Client: How does an antibody grip a site that mixes a partly greasy helix, charged side chains and serine-rich strands? The target is transcription factor Pcc1 from Methanomicrobiales.

Target: MSSETSDVHEAVFRFMPDEPRLIYAAVLPELEDIGRSSASLSLDEDGCLTLSITGEDVPALRAALNTYLRLVMIAEEMQEVILP

Starting antibody Fv: VH: QVQLVQSGGEVKKPGASVKVSCKASGYGFDILPLSWVRQAPGQGLEWMGWIVILIGRTNYEQKFQGRVTMTTDTSTGTAYMELRSLTSDDTAVYYCARGLQPKGSPPIAGVLGVWGQGTTVTVSS VL: DIQLTQSPDSLAVSLGERATINCKSSQSLFHRVSKKNALAWYQQKPGQPPKLLIYWASTRASGVPDRFSGSGSGTDFTLTISSLQAEDVAVYYCQQALRYPLTFGGGTKVDIK

Co-folded model of the target and the binder:
């Protein structure tokens, strides 16, 4: 049974994609739709995206990282025509 | 700041379709999910799905899959919800509602901070 | 899906007295990265859309009077109106915002006794 206390392992990624509003719009609802509550995403006025991820141990954090960074990558591919 | 203005009420016969519009304006109107929620007379609130105006992506509640279509016109900031094959059980007030944008905080997409005025749809023979 | 059960269905309270509304969730509403419970409360007066009162279980939305407070965690949540006013006659709904589909409690009608 998972604890209601905060996870102790965290990762924060800050990045500046070419199309930050499109990435934000595509990824934010997926974080909530997946229903894991171990990640959040914010967009600032400078176009910087911040992805915050938690896990109860290092393997859980790694699994979460793989999941959520893959969502960002997929969103970037969907927002852009795959070009040279 | 954020405003949601809906189209006027409609009376429909069973088997018809209805298309309700929701014009959104203000900061963040197109990048946060816009939900549709309905309320039958004397009943509670029922979430139908969401659309993100900027990209046209949707998520429909299972009950409405196959009967609902949500679309956008990004040039006007307008979202549409079309419900097909209407029955008397679809008589309700239909609301659009947007996720909360607290000042100085990240948005909370699932908390419905701004609501349209509602559109009454009456289905009768 | 996360089911929410409100109690009571209706409540009559004397003007100036305390009103207490309960909401029970079928699953924990704890949002791990935010360290808060994803539970909101809405007020709906006749002929009007719902109005957000409380989010994150206990945070008052902007412009909401201090007499409204939310508490609880995990699966059990409470909305309290410390001193009922005439304008507080309405139906109150809880709503979970942890995962889709978004779900609401069945509502609690509050009247003046």
């Amino acid at each position: 049974m998972s604890s209601e206390t905060s996870d102790v392992h965290e990762a924060v990624f800050r990045f500046m994609p070419d199309e930050p509003r499109l990435i934000y719009a595509a990824v934010l609802p997926e974080l909530e739709d997946i229903g894991r509550s171990s990640a959040s995403l914010s967009l600032d006025e400078d176009g910087c995206l911040t992805l915050s991820i938690t896990g109860e141990d290092v393997p859980a954090l790694r699994a979460a990282l793989n999941t959520y960074l893959r969502l960002v990558m997929i969103a970037e591919e969907m927002q852009e025509v795959i070009l040279p | 700041q954020v405003q949601l203005v809906q189209s006027g009420g409609e009376v429909k016969k069973p088997g018809a379709s209805v298309k309700v519009s929701c014009k959104a304006s203000g900061y963040g109107f197109d990048i946060l999910p816009l939900s549709w929620v309905r309320q039958a007379p004397g009943q509670g609130l029922e979430w139908m799905g969401w659309i993100v105006i900027l990209i046209g992506r949707t998520n429909y509640e299972q009950k409405f899959q196959g009967r609902v279509t949500m679309t956008t016109d990004t040039s006007t900031g307008t979202a549409y919800m079309e419900l097909r094959s209407l029955t008397s059980d679809d008589t309700a007030v239909y609301y659009c509602a947007r996720g909360l944008q607290p000042k100085g905080s990240p948005p909370i997409a699932g908390v419905l901070g701004v609501w349209g005025q509602g559109t009454t749809v009456t289905v009768s023979s | 899906d996360i089911q929410l059960t409100q109690s009571p269905d209706s409540l009559a309270v004397s003007l100036g007295e305390r009103a207490t509304i309960n909401c029970k969730s079928s699953q924990s509403l704890f949002h791990r990265v935010s360290k808060k419970n994803a539970l909101a409360w809405y007020q709906q007066k006749p002929g009007q859309p719902p109005k957000l009162l409380i989010y994150w279980a206990s945070t008052r939305a902007s412009g909401v009077p201090d007499r409204f407070s939310g508490s609880g965690s995990g699966t059990d949540f409470t909305l309290t109106i410390s001193s009922l006013q005439a304008e507080d006659v309405a139906v109150y709904y809880c709503q979970q915002a942890l995962r889709y589909p978004l779900t609401f409690g069945g509502g609690t009608k509050v009247d003046i006794k």

Consultant: It has to bury nonpolar surface without stranding polar groups. The structures and binding changes are all computed estimates of each variant's interface, not measurements. Numbering is sequential along each chain, and residues without a heavy-chain or light-chain label are the target's.

Client: The first trial makes heavy-chain V52I and R57L. The valine rests on helix residue A25, while the arginine pairs with E30 and hydrogen-bonds to the A26 backbone. What happens?

Consultant: The pair is predicted to destabilize the complex greatly, and no reliable pose emerges. Leucine cannot make either polar bond, and isoleucine may crowd A25.

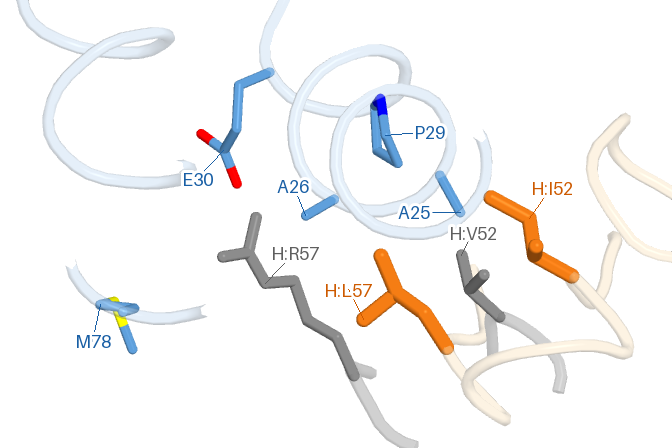
Heavy-chain R57L and V52I near A25, A26 and E30, with old side chains gray, new ones orange and target residues blue. The close-ups each come from a single predicted structure, whose polar contacts are dashed; the text goes by what most predictions agree on, which may be fewer bonds.

Client: What about heavy-chain D30E, P33I and W50G? The aspartate forms a salt bridge with R21, and the other two lie against P29.

Consultant: The calculation strongly disfavors them, leaving the pose uncertain. Glutamate keeps the charge, so losing both rings around P29 seems the likelier cause.

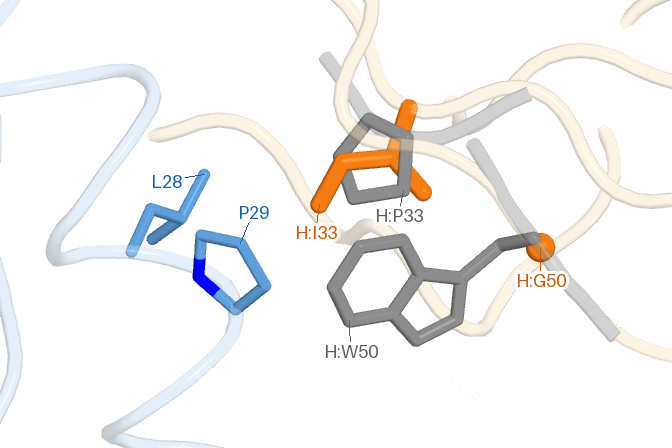
Heavy-chain P33I and W50G near L28 and P29, overlaid on the earlier pose.

Client: Suppose heavy-chain V52I, at A25, comes with light-chain L98N and R99S. The leucine has no steady contact, and the arginine grazes E32.

Consultant: That is plainly disfavored, again without a dependable pose. Crowding at A25 is possible, as is losing a positive charge near an acidic loop.

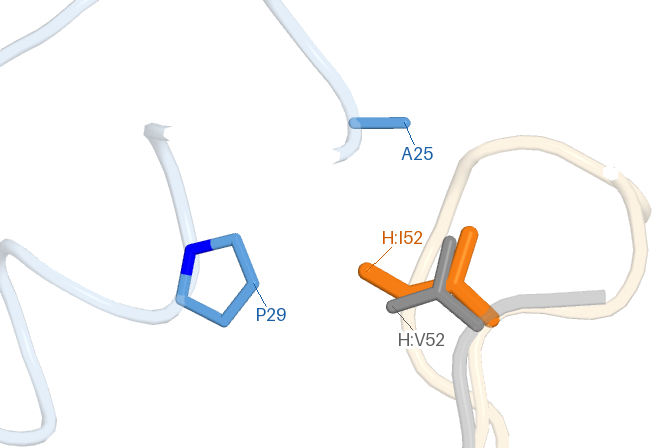
Heavy-chain V52I near A25 and P29, overlaid on the earlier pose.

Client: Next come heavy-chain L32Y and N59G with light-chain R32F. The leucine brushes Y24 and L28, the asparagine has no lasting contact, and the arginine skims R36, S38 and T54.

Consultant: A large destabilization is predicted, with no trustworthy pose. The aromatic rings may not fit, but such faint starting contacts explain little.

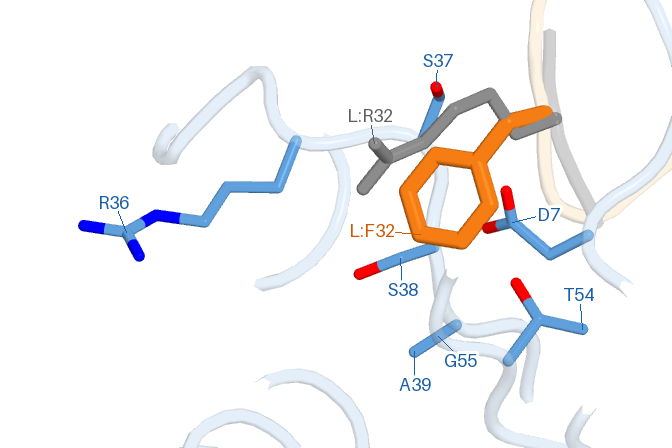
Light-chain R32F near R36, S38 and T54, overlaid on the earlier pose.

Client: And heavy-chain L54R with R57M? The leucine covers R21 and L22, and the arginine holds E30 and the A26 backbone.

Consultant: These are heavily disfavored, and the antibody cannot be placed with confidence. They probably put positive charge beside R21, where it repels, and remove it from E30, where it attracts.

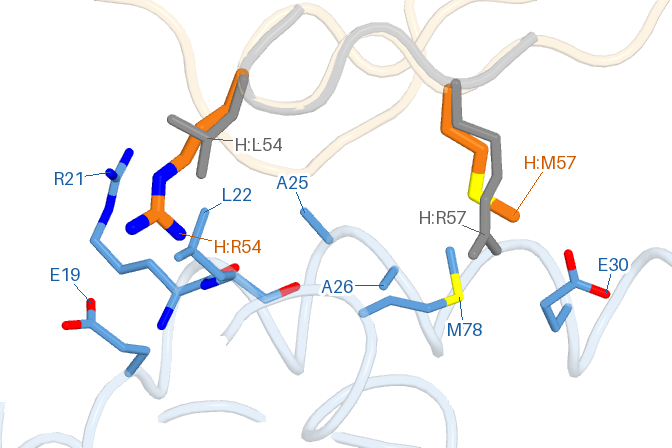
Heavy-chain R57M and L54R near R21, L22 and E30, overlaid on the earlier pose.

Client: How do light-chain R32L and S34H fare? The arginine only skims R36, S38 and T54, and the serine has no steady partner.

Consultant: They are predicted to stabilize the complex greatly, and this becomes the working design. The leucine lies against S37, S38 and T54, with a backbone hydrogen bond to S38. The histidine packs and hydrogen-bonds with S40. Light-chain H31 gains S38 and a bond to the A39 backbone, while light-chain V33 reaches S40. The whole loop seems to settle onto the strands, though neither mutation can take sole credit.

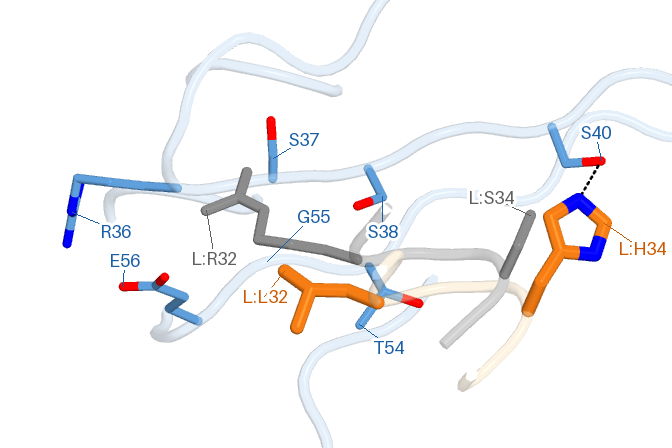
Light-chain R32L and S34H near S37, S38, S40 and T54.

Client: From there, take heavy-chain W50D with light-chain L32T and V33H. The tryptophan covers P29, the leucine holds S37, S38 and T54, and the valine nestles among S38, A39, S40, S52, I53 and T54.

Consultant: The calculation disfavors this by a wide margin and finds no convincing pose. Making three packing residues more polar probably weakens both helix and strand contacts.

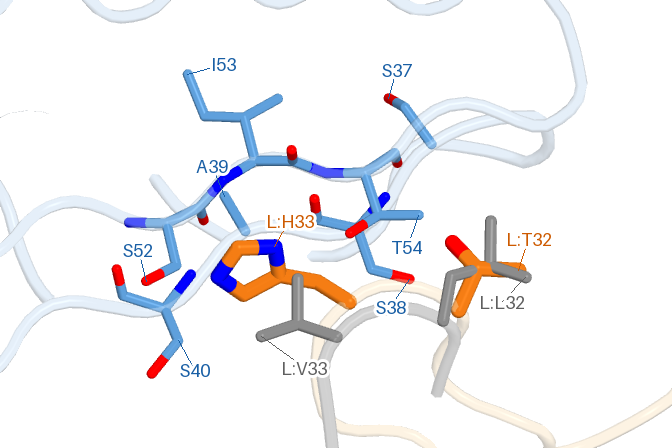
Light-chain V33H and L32T near S38, A39 and T54, overlaid on the earlier pose.

Client: What of heavy-chain R57K, at the E30 salt bridge, with light-chain L32R and V33I, both on the strands?

Consultant: The complex is predicted to be much less stable. Lysine keeps the salt bridge, but the restored arginine hardly reaches S38, T54 and E56, and isoleucine misses I53. Light-chain H31 and H34 lose their hydrogen bonds, suggesting that the loop is unseated.

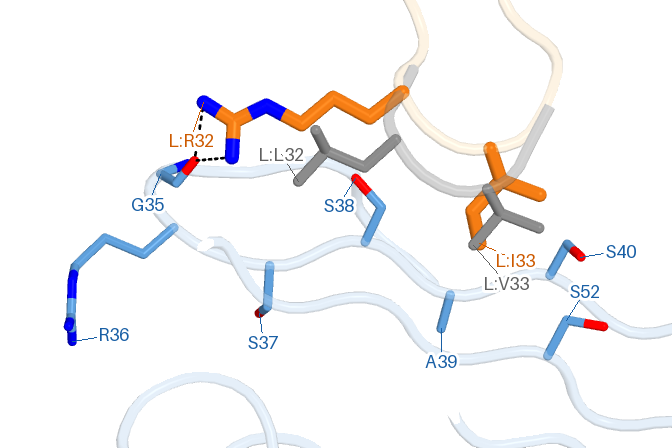
Light-chain V33I and L32R near S37, S38, A39 and S40.

Client: Consider heavy-chain P107M and light-chain V33L. The proline just touches Y24, and the valine sits in its strand niche.

Consultant: This pair is strongly disfavored. Methionine finds L28, but the leucine misses I53. Light-chain H31 and L32 lose their packing on S38, and the histidine also loses its bond to A39. The larger side chain may prop the loop away.

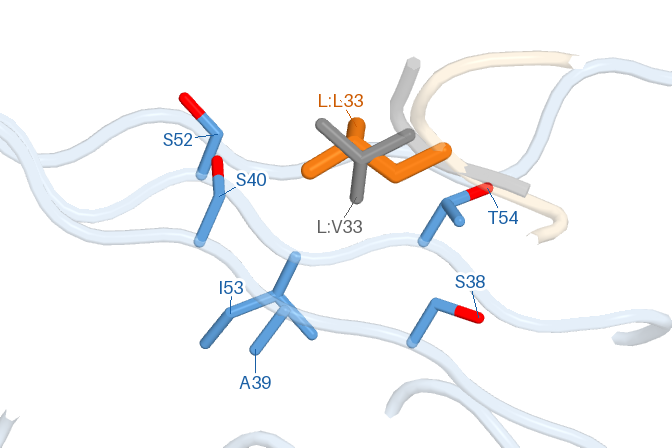
Light-chain V33L near S38, A39, I53 and T54.

Client: What follows from heavy-chain D30S, L32D and V52I? The original residues pair with R21, brush Y24 and L28, and rest on A25, respectively.

Consultant: They are predicted to destabilize the complex severely, with the pose unresolved. Giving up a salt bridge while placing a carboxylate beside nonpolar residues could explain it.

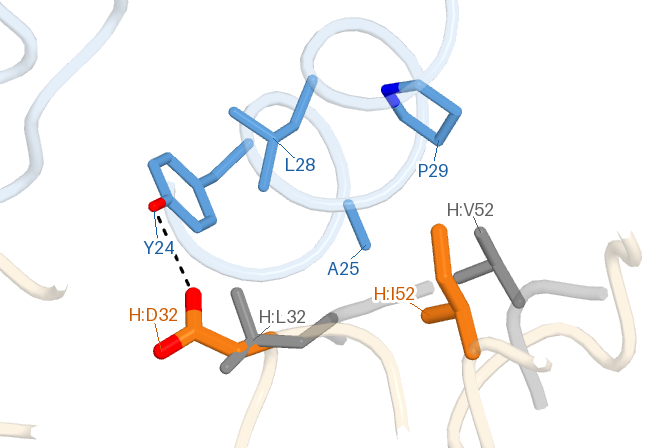
Heavy-chain V52I and L32D near Y24, A25 and L28, overlaid on the earlier pose.

Client: How about heavy-chain T58S and A109P? The threonine has no regular contact, and the alanine grazes L28.

Consultant: The calculation clearly favors them, so both join the working design. Proline packs against L28, while serine stays out of contact and light-chain R99 lets go of D33. The ring may add nonpolar contact and stiffen its loop, though its effect is not isolated.

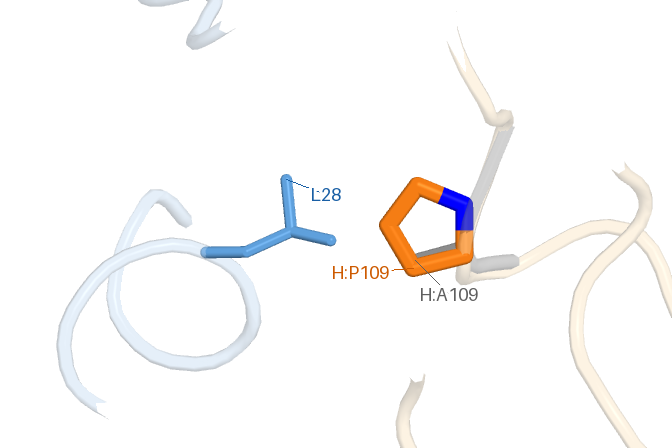
Heavy-chain A109P beside L28.

Client: Now take heavy-chain K103D and P107V with light-chain L98I. The lysine has no steady partner, the proline lies on Y24, and the leucine brushes D33.

Consultant: Together they are predicted to stabilize the complex appreciably, and all are carried forward. Isoleucine packs against D33, valine only grazes Y24, and aspartate makes no steady contact. Closer packing at D33 may help, but the contacts don't fully explain the gain.

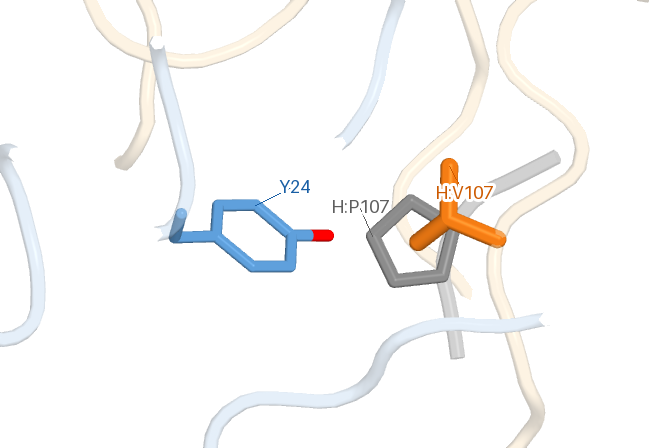
Heavy-chain P107V beside Y24.

Client: What if heavy-chain V52L, at A25, accompanies light-chain L32R, at S37, S38 and T54?

Consultant: That is sharply disfavored. The new leucine reaches A25 and P29, and arginine forms salt bridges with D7 and E56 and hydrogen bonds to the G35 and R36 backbones. Yet the arginine leaves S38, as does light-chain H31, while heavy-chain I55 loses A25 and heavy-chain W50 loses E30. Exposed salt bridges may be poor compensation for close packing.

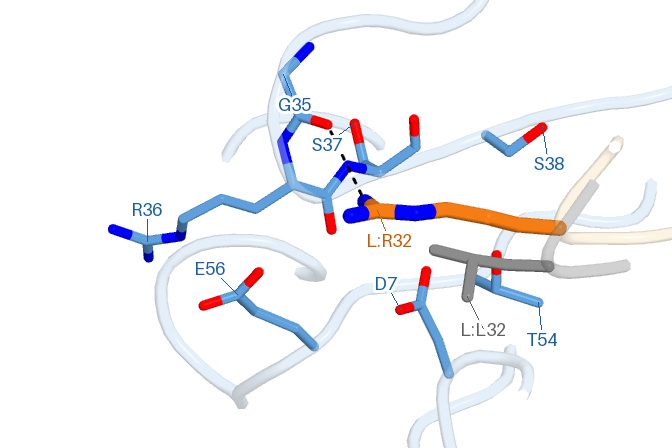
Light-chain L32R near D7, R36, S38 and E56.

Client: And heavy-chain L54Q with light-chain H31Q? The leucine covers R21, L22 and A25, and the histidine touches S38 and bonds to the A39 backbone.

Consultant: The predicted destabilization is large. The heavy-chain glutamine keeps only L22, and the light-chain one moves to D33. Backbone hydrogen bonds appear at S38 and D33, but neighboring residues lose packing on S38, S40 and I53. Both patches probably loosen.

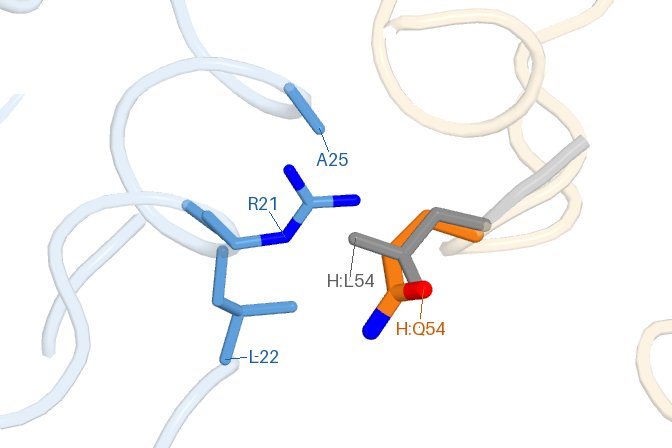
Heavy-chain L54Q near R21, L22 and A25.

Client: What about heavy-chain P33L, against P29, with light-chain L32S, against S37, S38 and T54?

Consultant: These are strongly disfavored and yield no credible pose. Serine offers little packing surface, and replacing proline may reshape the heavy-chain loop.

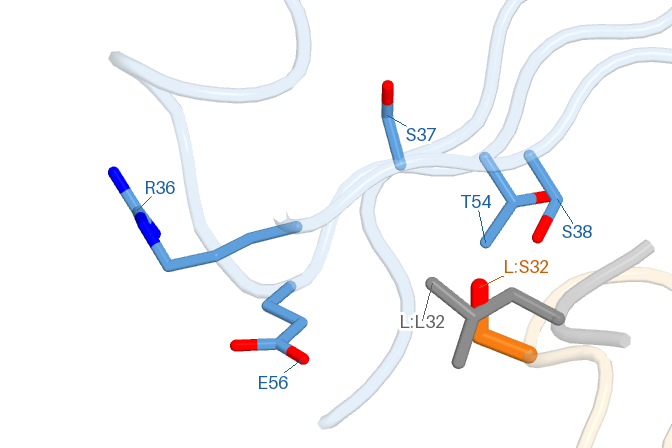
Light-chain L32S near S37, S38 and T54, overlaid on the earlier pose.

Client: Which design comes out best overall?

Consultant: The one carrying heavy-chain T58S, K103D, P107V and A109P with light-chain R32L, S34H and L98I. It is predicted to form a far more stable complex than the start, with a confidently modelled interface.

Final sequence: VH: QVQLVQSGGEVKKPGASVKVSCKASGYGFDILPLSWVRQAPGQGLEWMGWIVILIGRSNYEQKFQGRVTMTTDTSTGTAYMELRSLTSDDTAVYYCARGLQPDGSPVIPGVLGVWGQGTTVTVSS VL: DIQLTQSPDSLAVSLGERATINCKSSQSLFHLVHKKNALAWYQQKPGQPPKLLIYWASTRASGVPDRFSGSGSGTDFTLTISSLQAEDVAVYYCQQAIRYPLTFGGGTKVDIK

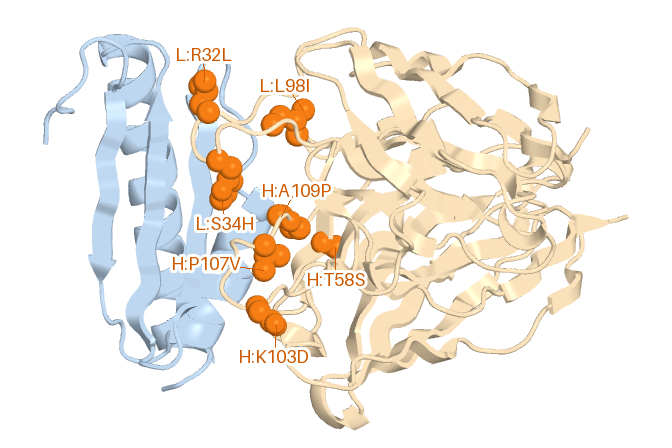
The final complex, with the target pale blue, the binder pale orange and side chains that differ from the start as orange spheres.

Client: So what does this target want?

Consultant: On the helix, the predictions favor nonpolar cover from heavy-chain I31, V52, L54 and I55 around A25, heavy-chain P33 and W50 on P29, and heavy-chain P109 on L28. Complementary charges flank that patch, with heavy-chain D30 facing R21 and heavy-chain R57 facing E30.

On the strands, they favor aliphatic light-chain L32 and V33 between two hydrogen-bonding histidines, light-chain H31 and H34. Light-chain I98, R99 and Y100 meet the acidic loop at E32 and D33.

Since the mutations always come in groups, the cautions are tentative. The predictions argue against enlarging heavy-chain V52 or light-chain V33, replacing the rings at P29, removing the flanking charges, or putting polar side chains in place of heavy-chain L54 or light-chain L32.